Side-chain substitutions in a minibinder against Biomphalaria cobalamin binding intrinsic factor-like protein

The target was the cobalamin binding intrinsic factor-like protein of Biomphalaria, or possibly one domain of it.

Target sequence: MSINKPAGVLYSALLFIATVHTAWAGVCLFTKYPVNGLPVNVTLVVNNVIENPTFKSSQTISLPQTYLISVVSAAADVNKVFQYSAQYYSNLGLMITAINNVFANQQKRTYWEFIDAKTLKPLECGVSTFVPFNEDVILFNLTTY

Starting binder sequence: MSKLTKKEIKEVLKLPPEAFGLRSVLELLEQYLENNDDDDDDDDDDVNDDVRKTIKILRKRLQ

Modelled complex:
């Protein structure tokens, strides 16, 4: 560490840490569903500060690795705040239209956003195709577009 | 996989792509153009132009 320029050594160490940590929340699987996946703990956080009634809740779910929608459904079974509505779009899967009976609204241009809380970046795919990794934290945030 | 109709694509284009994930929407739109690159109907030209514009935007955002 202290033998070379600190930036060079720190850069290399940060690259290793960044590649492990920035392997991001899960992976998008468009053609595969992992069967007999390893057990994972996934934490879901839901947040609404823009439509009444406002709310926030957190729920950790333990299950064999699977698609995010199955994690959300498991959360809804044990935490009423996570009860949701969804609409199916062919070849895209489910769009979450409501959580806790708070509906996204096209006229107000609101939607339920899915964010990897470790990176603070939106997921690149939806709940039907995203597979969380162990200890992933996924934020569902009502926001505008 | 079932072929997407022009109406279905128009509905998707009205929605925020972030609601499905930018990659998911990009791949859907690219698949649509591949399947509708044939000379089916002149009515498709405006929809296909909107799809091409949207693909260009999504590719830039995903860089």
């Amino acid at each position: 560490m202290s033998i070379n320029k600190p930036a060079g050594v720190l850069y290399s160490a940060l690259l290793f840490i960044a590649t492990v940590h920035t392997a991001w929340a899960g992976v998008c699987l468009f053609t595969k569903y992992p069967v007999n996946g390893l057990p994972v703990n996934v934490t879901l956080v839901v947040n609404n500060v823009i439509e009444n009634p406002t709310f926030k809740s957190s729920q950790t779910i333990s299950l064999p690795q699977t698609y995010l929608i199955s994690v959300v459904s498991a959360a809804a079974d044990v935490n009423k705040v996570f009860q949701y509505s969804a609409q199916y779009y062919s070849n895209l899967g489910l769009m979450i239209t409501a959580i806790n009976n708070v509906f996204a609204n096209q006229q107000k241009r609101t939607y339920w956003e899915f964010i990897d809380a470790k990176t603070l970046k939106p997921l690149e795919c939806g709940v039907s195709t995203f597979v969380p990794f162990n200890e992933d934290v996924i934020l569902f945030n009502l926001t505008t577009y | 996989m079932s072929k997407l109709t022009k109406k279905e694509i128009k509905e998707v284009l009205k929605l925020p792509p972030e609601a499905f994930g930018l990659r998911s929407v990009l791949e859907l739109l690219e698949q649509y153009l591949e399947n509708n690159d044939d000379d089916d109907d002149d009515d498709d030209d405006d929809v296909n132009d909107d799809v091409r514009k949207t693909i260009k935007i999504l590719r830039k955002r995903l860089q």

The effect of each substitution was inferred from modelled complexes, so all structures and outcomes were computed rather than measured.

Design 1. The starting binder, the initial baseline, received F to I at position 20. This loop residue had lain against target Y89, L92 and M95, its backbone hydrogen-bonded to that of target G126. Predicted affinity diminished, and the baseline stayed. I20 kept these contacts except Y89, while binder L15 lost target M95 and binder A19 gained target Y111. The shorter, branched side chain apparently could not span the hydrophobic patch.

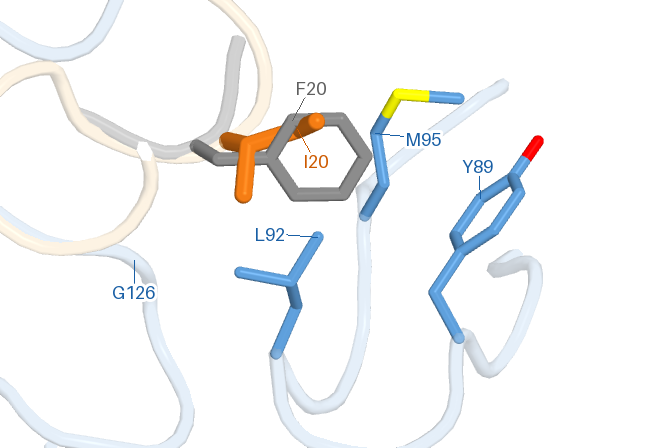
F to I at position 20, with the old side chain gray, the new one orange, and target Y89, L92, M95 and G126 blue. These views use one predicted model apiece and draw its polar contacts as dashes; the text goes by what most predictions agree on, which may be fewer bonds.

Design 2. The substitution E to L at position 18 replaced a loop glutamate that rested on target Y111. Modelled engagement with the target likely faded, and E18 was kept. The leucine could not be placed reliably, which left the cause unclear, but added hydrophobicity evidently offered no advantage here.

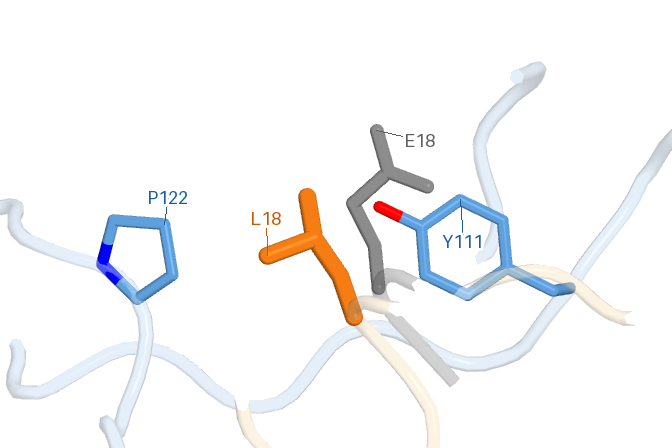
E to L at position 18, beside target Y111 and P122.

Design 3. This design combined E to I at position 18, F to L at position 20 and E to L at position 27. E18 had touched target Y111, F20 the hydrophobic patch, and E27, in the second helix, target F30. The binder was predicted to bind far less avidly, and the set was dropped. No dependable contacts emerged for the new residues, and none could be blamed individually.

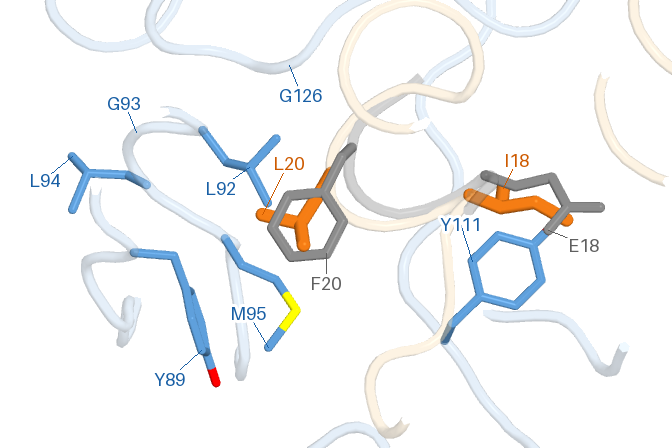
F to L at position 20 and E to I at position 18, with target Y89, L92, M95 and Y111.

Design 4. F to L at position 20 was joined by G to H at position 21 and S to F at position 24. Next to F20 on its patch, binder G21 had grazed target L123 through G126, and S24 had shared a backbone hydrogen bond with target E124. Computed binding deteriorated sharply, and the baseline stood. The new side chains were placed only uncertainly; their bulk may have crowded the closely paired backbones.

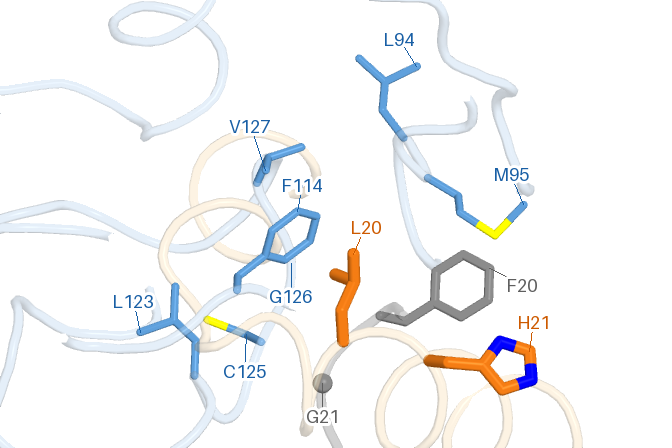
F to L at position 20 and G to H at position 21, overlaid on the baseline's pose, with target M95, F114, L123 and G126.

Design 5. The substitutions were L to E at position 4, E to P at position 18 and A to E at position 19, at loop residues that had touched target S90, Y111 and M95, respectively. Predicted affinity fell below the baseline's, and none was adopted. The resulting geometry was uncertain. A charge beside the nonpolar target M95, or a proline restricting the loop, could have contributed.

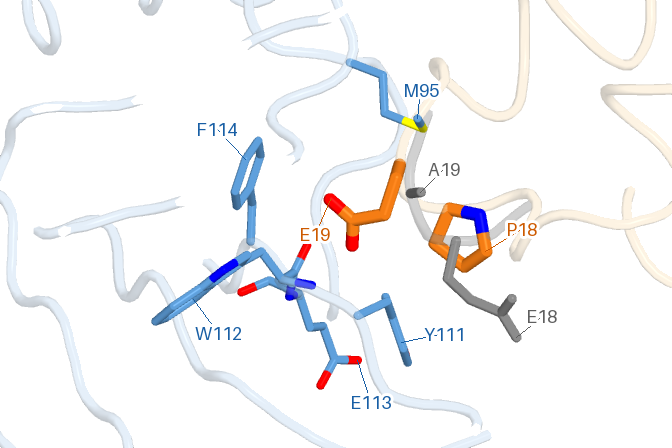
A to E at position 19 and E to P at position 18, near target M95, Y111 and E113.

Design 6. E to G at position 18 accompanied R to E at position 23. E18 had rested on target Y111, while R23 had touched target F30 and held target E124 through a salt bridge and a backbone hydrogen bond. Modelled engagement faded greatly, and the pair was discarded. Neither replacement had a well-defined placement. Repulsion from target E124 was a plausible cause, although glycine might also have loosened the loop.

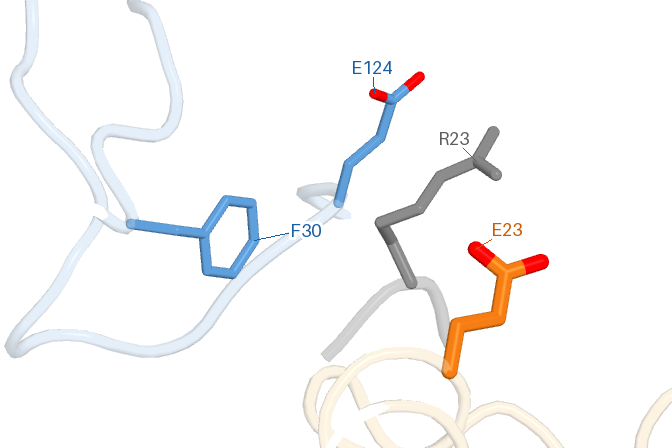
R to E at position 23, with target F30 and E124.

Design 7. This variant carried L to N at position 4, G to V at position 21 and L to R at position 22. L4 had contacted target S90, G21 had skimmed target L123 through G126, and L22 had paired its backbone with target E124. The binder was expected to bind far less avidly, so the baseline remained. The new contacts were unresolved. As in design 4, a larger residue had replaced G21, suggesting limited room there, though neither design isolated that change.

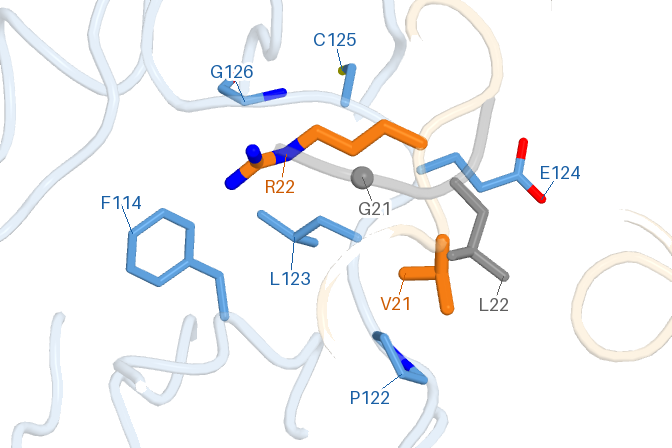
L to R at position 22 and G to V at position 21, alongside target F114 and P122 through G126.

Design 8. E to A at position 18 and F to M at position 20 altered the residues facing target Y111 and the hydrophobic patch. Predicted binding persisted about unchanged, and the baseline was kept. A18 still touched target Y111, and M20 preserved the phenylalanine's contacts while adding target L94. Flexible methionine seemed able to cover the patch, and the charge at position 18 appeared dispensable in this pairing.

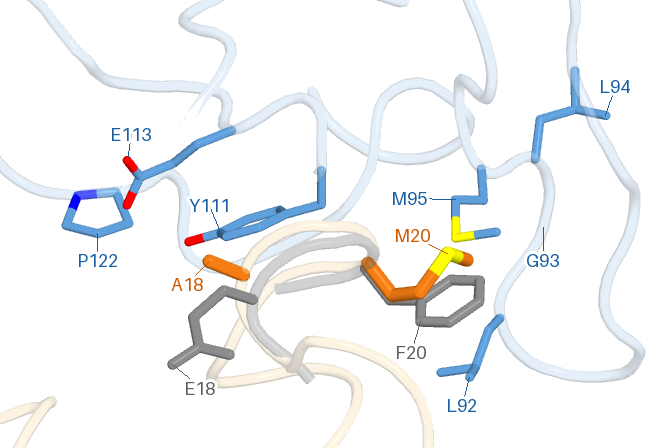
F to M at position 20 and E to A at position 18, with target L92, L94, M95 and Y111.

Design 9. L to Y at position 15 replaced a loop leucine lying against target Y89 and M95. Predicted affinity improved greatly, and this design became the baseline. Y15 retained target M95, hydrogen-bonded to target Y89 and reached target Q106. Tyrosine probably suited this partly polar edge of the patch by offering both a broad ring and a hydroxyl group.

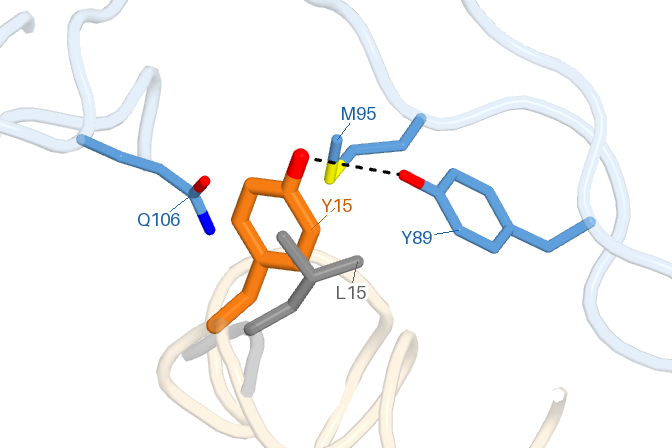
L to Y at position 15, with target Y89, M95 and Q106.

Design 10. K to W at position 14 was paired with F to Y at position 20. K14, in the first helix, had only brushed target Q106 and Y145, whereas F20 covered the patch. Computed engagement weakened greatly, and neither substitution was kept. Yet W14 lay on target Q106, Y20 preserved the phenylalanine's contacts, and binder Y15 gained target Y145. The contacts did not explain the loss, though burying the Y20 hydroxyl might have been costly.

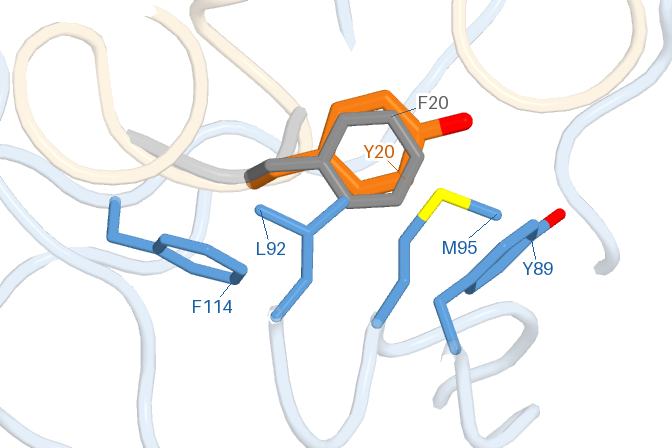
F to Y at position 20, among target Y89, L92, M95 and F114.

Design 11. The loop received E to K at position 18, A to M at position 19 and F to M at position 20, where it had met target Y111, M95 and the wider patch. The modelled binder bound far less avidly, and the baseline held. The new residues lacked a reliable arrangement. Because M20 had been tolerated in design 8, suspicion fell more on the positive charge at 18 or the bulk at 19.

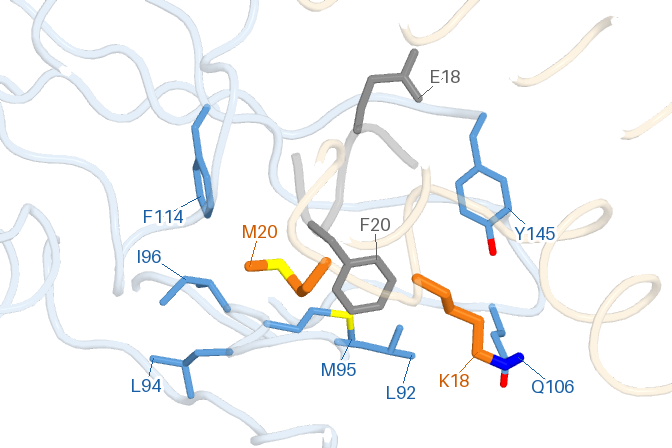
F to M at position 20 and E to K at position 18, with target L92, M95, Q106 and Y145.

Design 12. E to K at position 11 reversed the charge of a first-helix residue that scarcely reached target Y89. Predicted binding probably stayed much the same, and the baseline was unchanged. K11 made equally slight contact, consistent with a peripheral position, and binder A19 lost its contact with target M95.

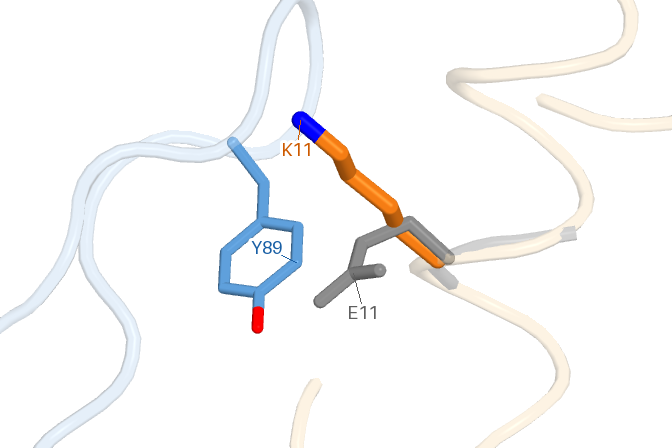
E to K at position 11, near target Y89.

Design 13. L to P at position 4 was combined with E to K at position 11. In the baseline, L4 only grazed target S90 and N91, as E11 did target Y89. Predicted affinity improved, and both entered the baseline. P4 brushed target N91, K11 settled against target Y89, and binder S2 gained a hydrogen bond to target N91. Since K11 alone had been neutral, proline seemed to make the difference, alone or with the lysine, perhaps by stiffening the binder's amino terminus.

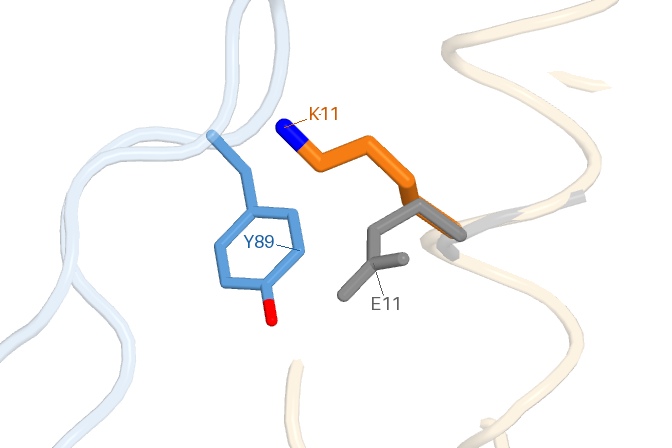
E to K at position 11 in design 13, with target Y89.

Design 14. D to P at position 42, in a loop, and N to R at position 48, in the third helix, changed residues with no persistent target contact. Modelled engagement likely remained steady, and neither was carried forward. The replacements also stayed off the interface, which probably explained the indifference.

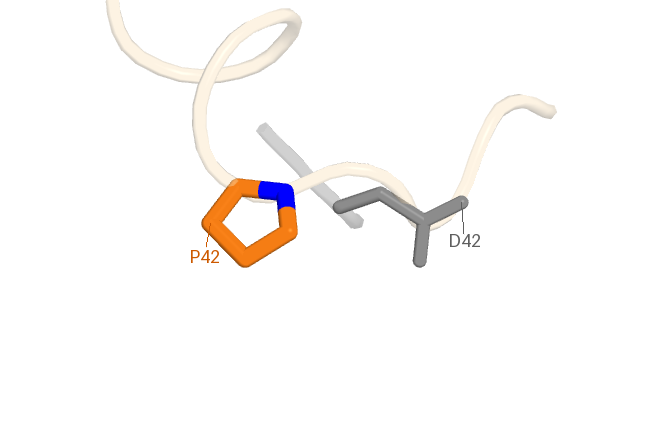
D to P at position 42, with no target residue close enough to draw.

Design 15. The substitutions were P to I at position 16, S to M at position 24 and L to H at position 62. P16 had nestled against target Y111 and Y145, while target E124 had met both the S24 backbone and L62 of the binder's third helix. The variant was predicted to bind far less avidly and was set aside. Its new contacts could not be trusted; a looser loop or crowding near target E124 were possible causes.

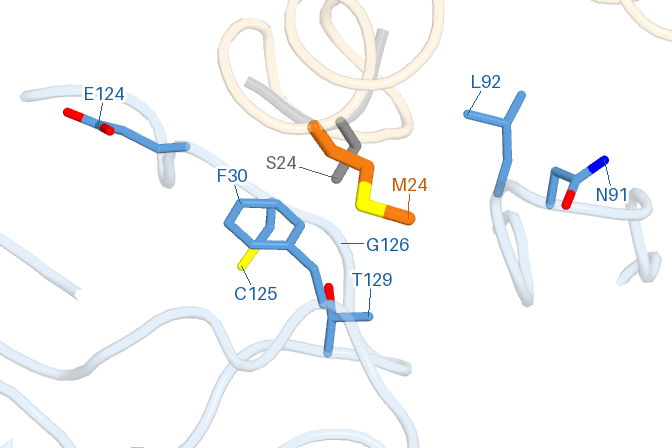
S to M at position 24, with target F30, N91, L92 and E124.

Design 16. D to P at position 42 returned, now with D to N at position 49 in the third helix. Neither aspartate had steadily touched the target. Computed binding persisted essentially unchanged, and so did the baseline. The new residues made no lasting contact either, suggesting that these charges mattered little to recognition.

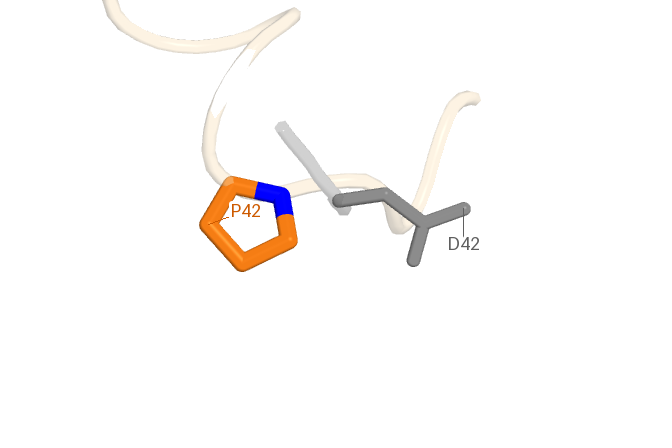
D to P at position 42 in design 16, with no target residue within drawing range.

Design 17. Q to A at position 31, in the second helix, came with D to N at position 49 and V to S at position 51, in the third. None of the old residues had held a steady target contact. Predicted affinity improved, and all three joined the baseline. They too remained off the interface, but binder M1 gained target L29, binder E27 gained target V27, and binder R23 exchanged target F30 for C28. The helices may have shifted subtly, though no single substitution could be credited.

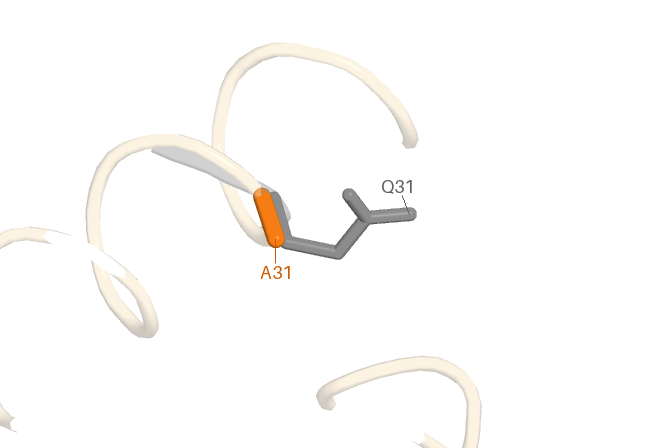
Q to A at position 31, with no target residue near enough to show.

Design 18. N to Q at position 35, N to R at position 48 and K to R at position 60 altered helical residues without sustained target contact. Modelled engagement held roughly steady, and the baseline was retained. The replacements likewise lay outside the interface, and a new hydrogen bond from binder E8 to target N91 brought no evident benefit.

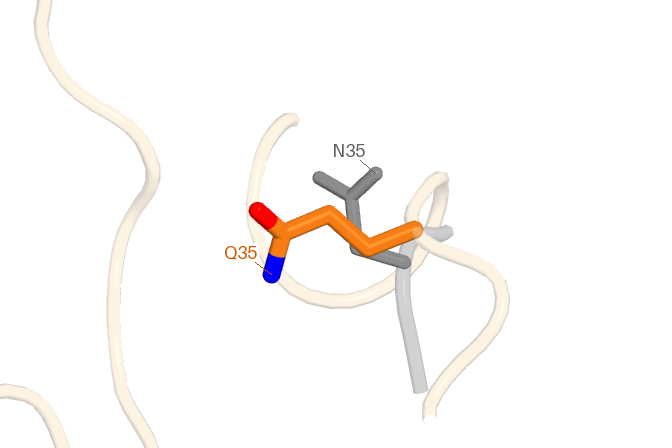
N to Q at position 35, with no target residue close enough to appear.

Design 19. M to I at position 1 accompanied R to K at position 23. M1 had lain on target L29 and N91, while R23 touched target C28 and formed the salt bridge with target E124. The binder was expected to bind less avidly, and both were rejected. I1 kept only target N91. K23 touched target F30 and E124 and kept the backbone hydrogen bond but not the salt bridge, and binder E27 lost target V27 and C28. The shorter reach of either replacement may have been responsible.

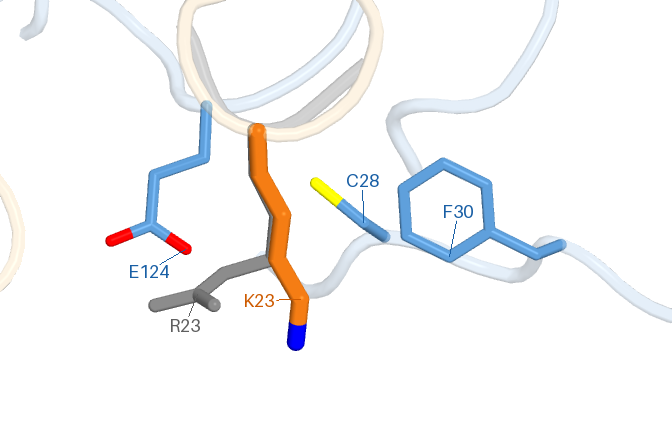
R to K at position 23, with target C28, F30 and E124.

Design 17 was the best overall, with a confidently modelled interface and far better predicted binding than the starting binder. It carried P4, K11, Y15, A31, N49 and S51.

Final binder sequence: MSKPTKKEIKKVLKYPPEAFGLRSVLELLEAYLENNDDDDDDDDDDVNNDSRKTIKILRKRLQ

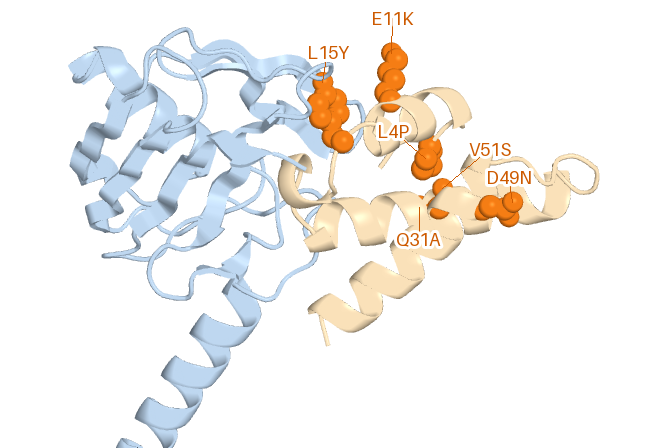
The whole final complex, with the target pale blue, the binder pale orange, and side chains that differ from the start as orange spheres.

The predictions favored a binder loop spread over target Y89, L92 and M95, with a long nonpolar side chain at position 20: phenylalanine, or methionine when paired with A18. Tyrosine at position 15 gave the clearest gain and lay against target M95 and Q106, although its hydrogen bond to target Y89 was not seen in the final complex. Binder P16 and E18 covered target Y111, and the small A19 met target M95.

They also favored backbone pairing of binder residues 22 to 24 with target L123 and E124, preceded by glycine at position 21 and supported by a salt bridge from arginine at 23. Binder E27 held target V27 through L29, while binder M1, S2, E8, V12 and L28 lined target S90 through L92. P4 with K11 helped, as did A31, N49 and S51 together.

The predictions disfavored isoleucine at position 20 and leucine at 18, each tested alone. On the weaker evidence of combined substitutions, they also argued against leucine or tyrosine at 20, larger residues at 19, 21 and 24, and replacement of binder P16 or R23.